# Designing a minibinder against a Spy/CpxP chaperone

The target was a Spy/CpxP family protein refolding chaperone from Pelagibius sp., or possibly one domain of it.

Target sequence: MFDRMARFIENDLDLTSRQRSAWRHLTADAKVAMTRAGEARRELPGQPSTSAPESTSAPEQLAALRERIAAGLAALDSVEPAFAAFYSTLDPQQRSRIDAAVAGSQRW

Starting binder: PSSITAEELLALMLKEFELAFKINEAAVRIAALAADGDRDGDEETDEELRGLERTKERLARRYDEISELAERLLDEEERRRRRRA

In silico complex, binder last:
């Protein structure tokens, strides 16, 4: 799904090679961040886990979970510089389209 | 149904990103509270944990709704483009 959305947007924006490269960097970073956030979310207390802790104590399991969640959040935070880099490659009309998307996201 | 634009689809992607961020923030708070209060059984801590869990579940449902909408819009647009080709 994420790759389909990213590919559609890439094609519709009529990007140059440089702009397309920046877009692909951004979406690759965003995809990693989204995947890690999803994995961390599924390992919270009260959710099924596909990783069975073997001989790890309960305090160690909570610490490991906390670290995975923090890594997911850090990955999400790291996407902002890639977005700024992509935005900096755009012309004014393209920037206006991105700005409209940002504004539009608030309606959802 | 009108055709989807890059702006509209990007808006949905941005919303999914926002929701993922908020879900992860809630998860960090839940994990921190669970580590601090698991021995004391403090009612105030337990109540805050339940509130955060409900918030996280609501955000996750919203995330899924947005993802499903994006999928439907892409499927519809792909069908439209095939008919034009």
């Amino acid at each position: 799904m994420f790759d389909r959305m990213a590919r559609f947007i890439e094609n519709d924006l009529d990007l140059t090679s440089r702009q397309r490269s920046a877009w692909r960097h951004l979406t690759a970073d965003a995809k990693v961040a989204m995947t890690r956030a999803g994995e961390a979310r599924r390992e919270l207390p009260g959710q099924p886990s596909t990783s069975a802790p073997e001989s790890t104590s309960a305090p160690e399991q909570l610490a490991a979970l906390r670290e995975r969640i923090a890594a997911g959040l850090a990955a999400l935070d790291s996407v902002e510089p890639a977005f700024a880099a992509f935005y900096s490659t755009l012309d004014p009309q393209q920037r206006s389209r991105i700005d409209a998307a940002v504004a539009g996201s608030q309606r959802w | 149904p009108s055709s989807i634009t890059a702006e509209e689809l990007l808006a949905l992607m941005l919303k999914e990103f926002e929701l993922a961020f908020k879900i992860n923030e809630a998860a960090v708070r839940i994990a921190a509270l669970a580590a601090d209060g698991d021995r004391d059984g403090d009612e105030e801590t337990d109540e805050e944990l339940r509130g955060l869990e409900r918030t996280k579940e609501r955000l996750a449902r919203r995330y899924d709704e947005i993802s499903e909408l994006a999928e439907r819009l892409l499927d519809e647009e792909e069908r439209r483009r095939r008919r034009r080709a």

All structures and changes in binding described here were predicted by computation, not measured.

## E16I, Y63F and E71V

E16I in the binder's first helix, with Y63F and E71V in its second, was predicted to be neutral relative to the starting design. E16 had only grazed target M5 and M34, whereas isoleucine settled against target M1 and M5. F63 kept the tyrosine's contact with target M34, and V71 stayed on target M1. A more hydrophobic surface facing these methionines thus brought no net benefit. The starting design remained the reference, the best design so far and the basis for the next variant.

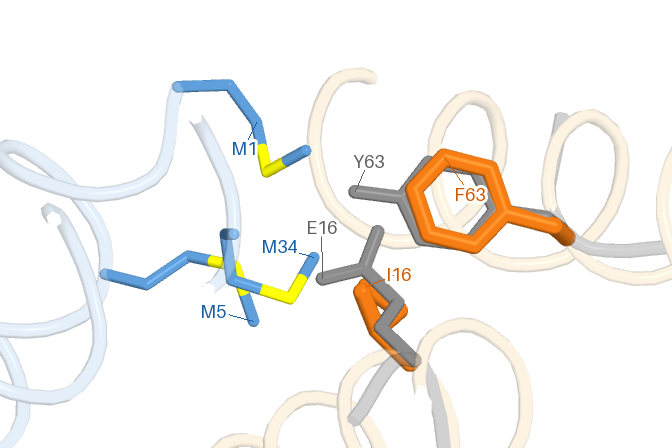
E16I and Y63F beside target M1, M5 and M34, with old side chains in gray, new ones in orange and target residues in blue. Dashes in these pictures mark polar contacts in a single prediction; the text goes by what most predictions agree on, which may be fewer bonds.

## A11N, A20V and V28Y

Computed binding went down with A11N, A20V and V28Y, all in the first helix. N11 occupied the alanine's place against target A101, G104 and S105, V20 shifted from target M34 to A37, and Y28 reached target R66 as well as I69. Elsewhere, binder L9, L14 and N24 lost contact with target M5, A101 and L73, respectively. Each new side chain was larger, so crowding may have displaced the helix, but no single substitution could be blamed.

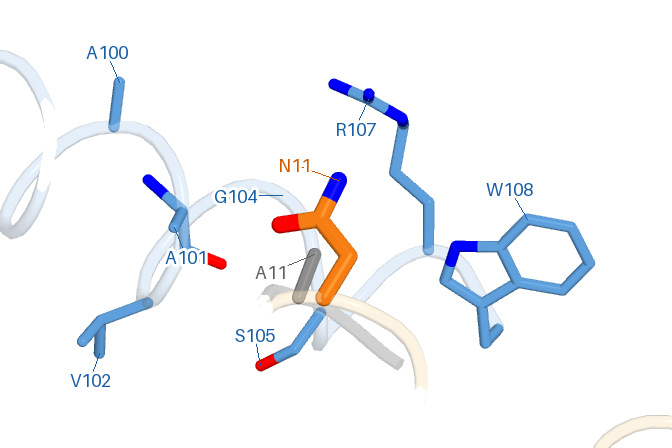
A11N among target A101, G104, S105 and their neighbors.

## E25R

Reversing a first-helix charge with E25R left predicted affinity essentially unchanged. The glutamate had rested on target L73, which the arginine only brushed. Neither that contact nor the sign of the charge appeared to matter much, and the reference kept E25.

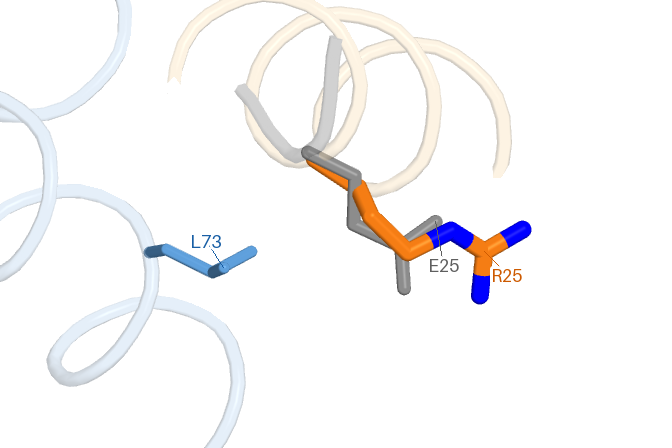
E25R next to target L73.

## D38N

D38N, farther along the same helix, was predicted to be neutral. The aspartate had made marginal contact with target L62, and the asparagine had no consistent partner. Binder F17 also lost its contact with target M34, at no evident cost. Position 38 seemed too peripheral for its charge to count.

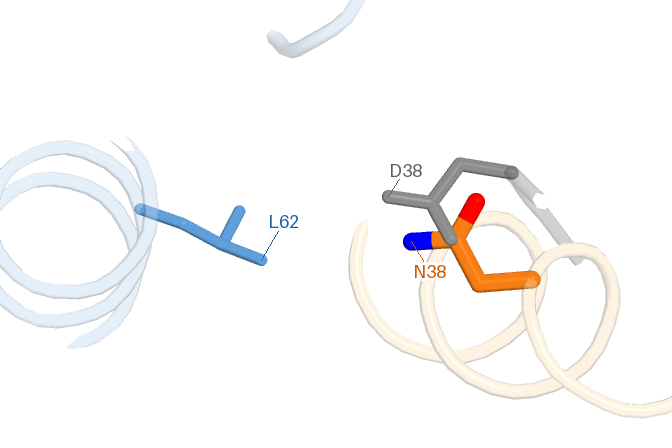
D38N near target L62.

## E53Q

Computed binding held steady with E53Q in the second helix. Neither glutamate nor glutamine made lasting contact with the target, which probably explained why removing the charge did so little.

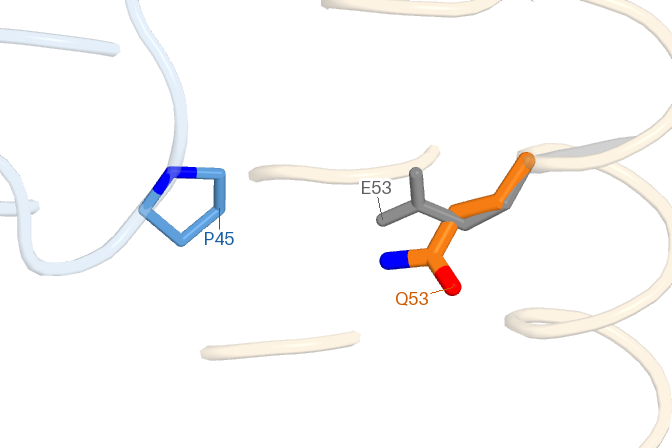
E53Q, shown with target P45.

## K15A, S67A and E77M

The combination of K15A, S67A and E77M was predicted to destabilize the complex. In the first helix, A15 still touched target W108, but lacked the long lysine side chain that can lie along an aromatic ring. In the second, A67 gave up the serine's faint contact with target M1, while M77 met target F8 as the glutamate had. Binder I4 also came away from target F8, and binder A6 from target I9 and L13. Either reduced coverage of the tryptophan or this looser N-terminal end could have contributed, and the variant was dropped.

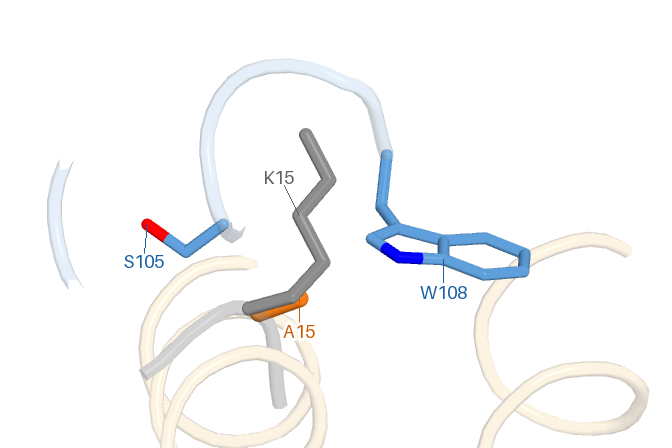
K15A beside target S105 and W108.

## L10M, K15L and R62I

Predicted affinity decreased sharply with L10M, K15L and R62I. M10 kept the leucine's contacts with target I9 and A101 and added W23 and I98. However, L15 moved from target W108 to S105, and I62 in the second helix lost the hydrogen bond that arginine had donated to the W108 backbone. Binder I66 left W108 too. Releasing this tryptophan from several sides was a plausible cause, although the substitutions were not tested separately.

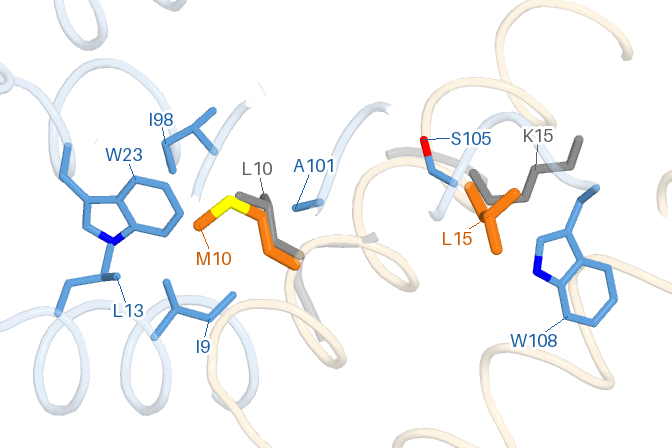
L10M and K15L with target I9, L13, W23, I98, A101, S105 and W108.

## L9I, A27Q and S67P

Together, L9I, A27Q and S67P made no appreciable difference to computed binding. Binder I9 filled the same hydrophobic site as leucine, against target M5, F8 and I9. Q27 stayed on target I69, and P67 made firmer contact with target M1 than serine had. Binder L10 gained target W23 and I98, while binder A6 lost its backbone hydrogen bond to target D12. The gains and losses may have canceled, and the reference was unchanged.

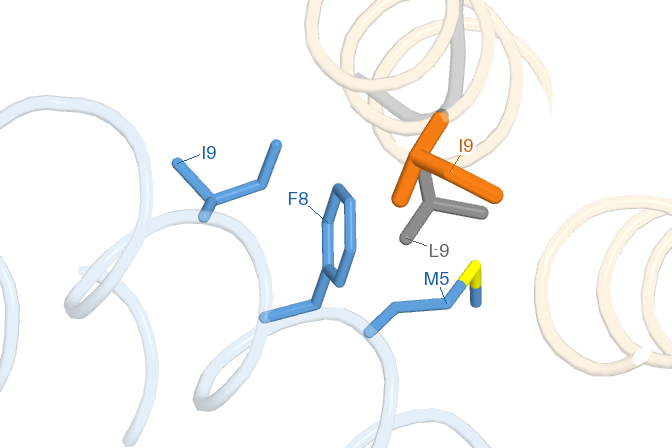
Binder substitution L9I against target M5, F8 and I9.

## R62K

The conservative substitution R62K was predicted to be neutral. Lysine preserved the hydrogen bond to the backbone of target W108, which the isoleucine side chain could not make. This suggested that either long, positively charged donor would serve, and R62 was retained.

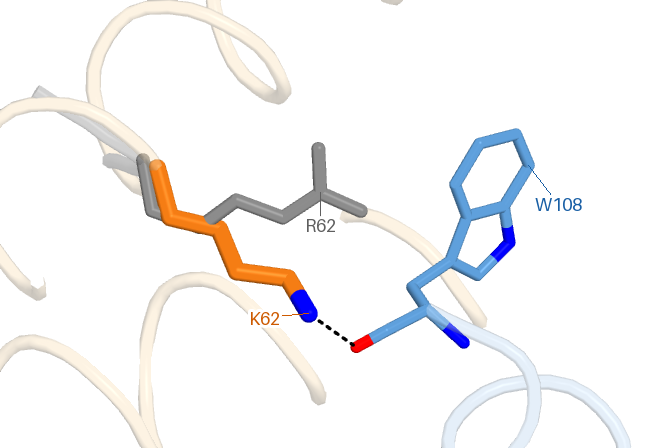
R62K beside target W108.

## A6L, N24S and E71D

A6L, N24S and E71D were jointly predicted to be strongly deleterious. At the start of the first helix, L6 kept the alanine's contacts with target I9, D12 and L13 and reached R97, but lost the backbone hydrogen bond to D12. S24 exchanged target L73 and L76 for A37, and binder E25 and A27 lost target L73 and I69. D71 stayed on target M1 and gained a salt bridge and a backbone hydrogen bond with R4, which did not rescue the variant. Extra bulk at position 6 may have unseated the helix, though this combination could not establish that.

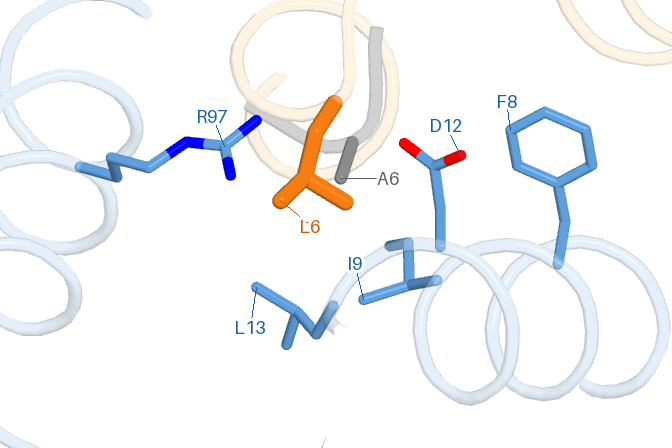
A6L among target F8, I9, D12, L13 and R97.

## E16D

Shortening a first-helix acid with E16D had no clear effect on predicted affinity. Glutamate had skimmed target M5 and M34, and aspartate skimmed only M34. Contacts elsewhere rearranged without net benefit. Like the earlier isoleucine, this substitution pointed to a tolerant position, and it was not kept.

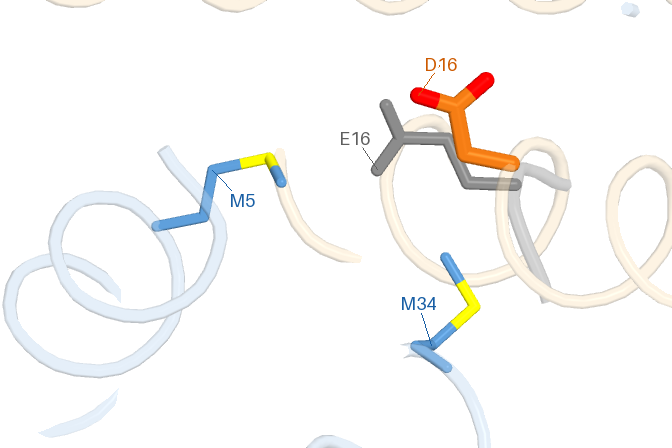
E16D near target M5 and M34.

## F21K

Computed binding went up with F21K, midway along the first helix. The phenylalanine had lain against target L73, L76 and D77, placing a nonpolar ring beside a carboxylate. Lysine kept the L76 contact and formed a salt bridge with D77. Nearby, binder N24 gained a hydrogen bond to the backbone of target I69, and binder V28 reached target A70. A hydrocarbon stem with a positive tip probably suited this border between hydrophobic and acidic surface better than a ring did. This variant became the reference.

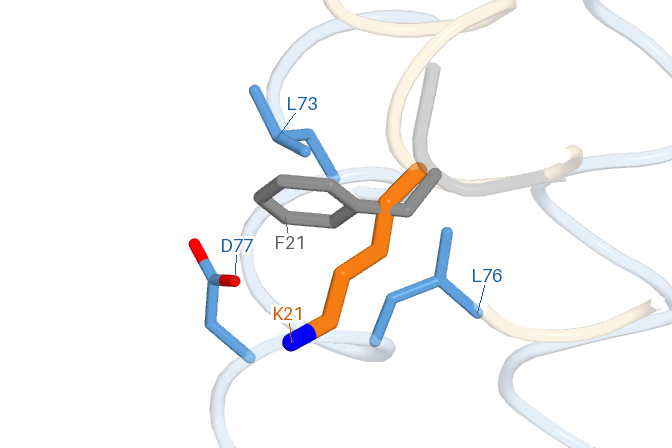
F21K with target L73, L76 and D77.

## A6F

On the new reference, A6F was predicted to destabilize the complex. Like leucine before it, phenylalanine touched target I9, D12 and L13, extended to R97 and lost the backbone hydrogen bond to D12. Binder I4 also lost target F8, and a new salt bridge between binder R81 and target D12 did not compensate. As a lone substitution, it supported the inference that a small residue let this end of the helix sit close to the target. Alanine stayed.

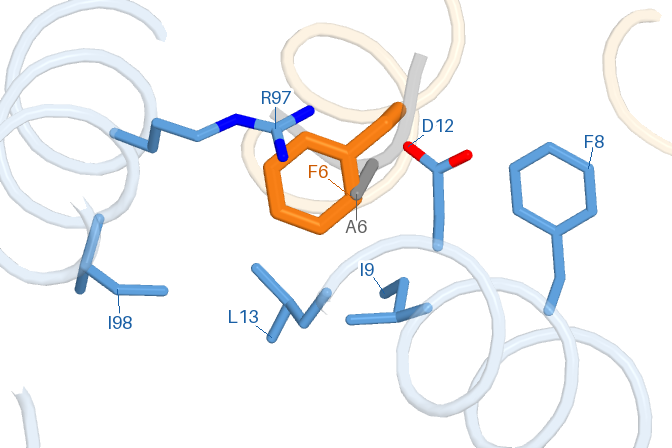
A6F among target F8, I9, D12, L13, R97 and I98.

## L12I, K56R and E71L

Predicted affinity decreased with L12I, K56R and E71L. The local contacts hardly changed: I12 remained on target W108, L71 remained on target M1, and R56, like the lysine, only grazed target R41 and L44. Binder A6 lost its backbone hydrogen bond to target D12, but that had also happened in a neutral variant. The contacts did not clearly explain the decrease, and the substitutions were discarded.

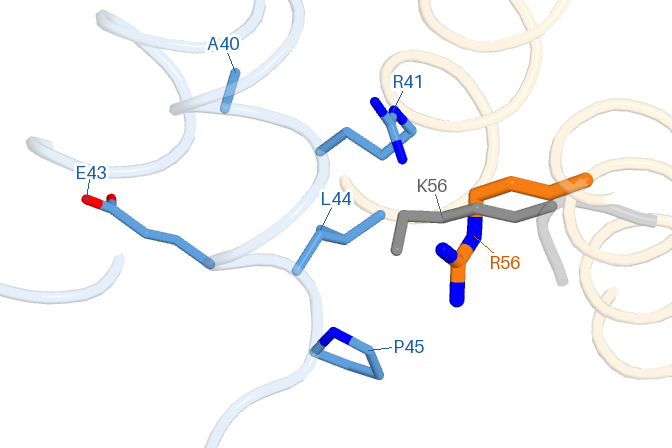
K56R near target A40, R41, E43, L44 and P45.

## N24S

On its own, N24S was predicted to be neutral. In the reference, the asparagine touched target A37, I69 and L73 and hydrogen-bonded to the I69 backbone. Serine kept only L73, so the other interactions appeared dispensable. This also made N24S a less likely sole cause of the large drop seen with A6L and E71D, although the background differed. The reference kept N24.

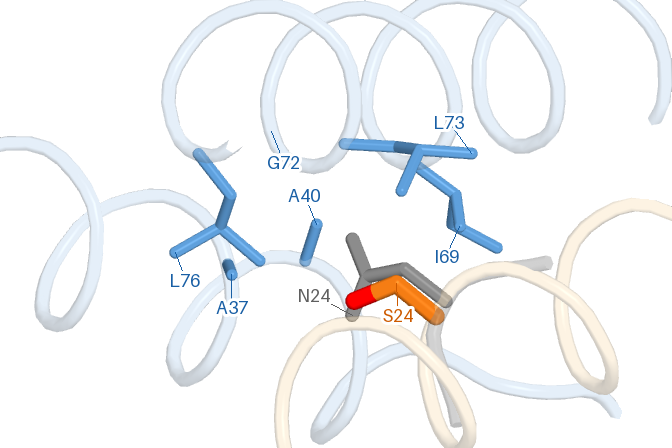
N24S with target A37, I69, L73 and surrounding residues.

## F17T

Computed binding fell with F17T in the first helix. The phenylalanine had spanned target M34, L76 and V79, whereas threonine reached only M34. Binder A20 also lost target L76, and binder N24 its hydrogen bond to target I69. Unlike position 21, position 17 faced a wholly hydrophobic pocket, which a small polar residue probably left underfilled. F17 was retained.

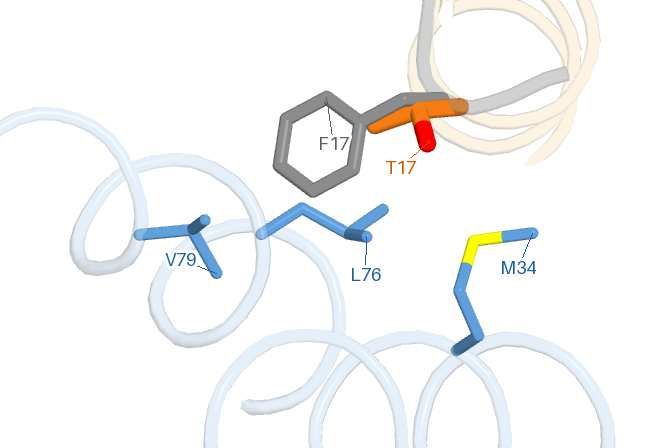
F17T facing target M34, L76 and V79.

## L9I, I23E and N24S

The first-helix substitutions L9I, I23E and N24S were together predicted to be beneficial. Binder I9 preserved the contacts with target M5, F8 and I9. I23 had merely rested against target R41, whereas E23 added a salt bridge to it. S24 gave up target A37 and I69, kept L73 and hydrogen-bonded to R41. That arginine also gained a backbone hydrogen bond with binder A20 and a contact with binder A27.

The polar network around target R41 was the likeliest explanation. N24S had been neutral alone and L9I had appeared in a neutral variant, but I23E was never isolated and may have depended on the serine. All three were carried forward.

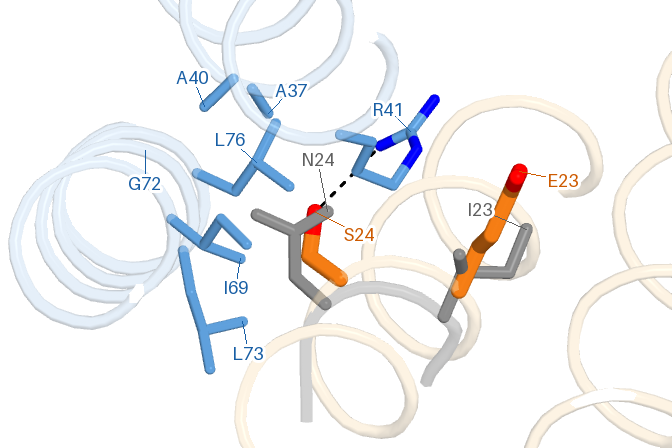
I23E and N24S with target R41, L73 and neighboring residues.

## The resulting design

The best design overall carried L9I, F21K, I23E and N24S. Its predicted affinity was higher than that of the starting design, and its interface was modelled with confidence.

Final binder: PSSITAEEILALMLKEFELAKKESEAAVRIAALAADGDRDGDEETDEELRGLERTKERLARRYDEISELAERLLDEEERRRRRRA

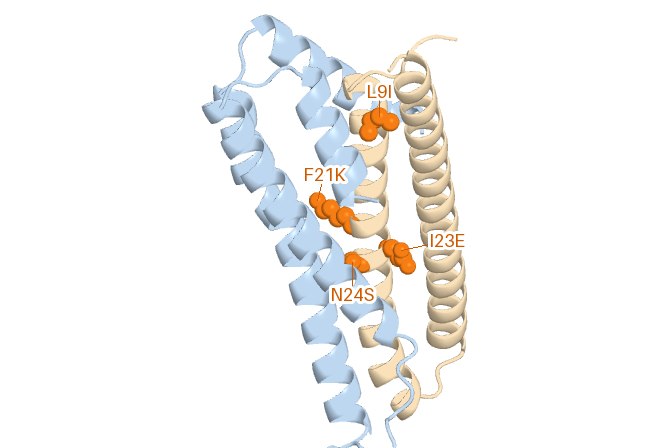
The final complex, with the target in pale blue, the binder in pale orange and side chains that differ from the start as orange spheres.

## What the predictions favored against this target

The predictions favored a first helix with a hydrophobic face and well-matched charges along it. Binder position 17 needed a large hydrophobic residue, here phenylalanine, against target M34, L76 and V79. Leucine or isoleucine at position 9 covered target M5, F8 and I9, with binder L10, M13 and L14 continuing that face. Lysine at 21 paired with target D77, while glutamate at 23 and serine at 24, favored as part of a combination, engaged target R41.

Position 6 did best with alanine, close to target D12. Target W108 was held by binder L12, K15, I66 and L69, with arginine or lysine at 62 bonding to its backbone. Binder positions 16, 25, 38 and 53 tolerated the changes tried but offered no gain.

The predictions argued against bulk at position 6 and a small polar residue at 17. On the weaker evidence of combined substitutions, they also argued against enlarging positions 11, 20 and 28 together or stripping the basic residues from around target W108.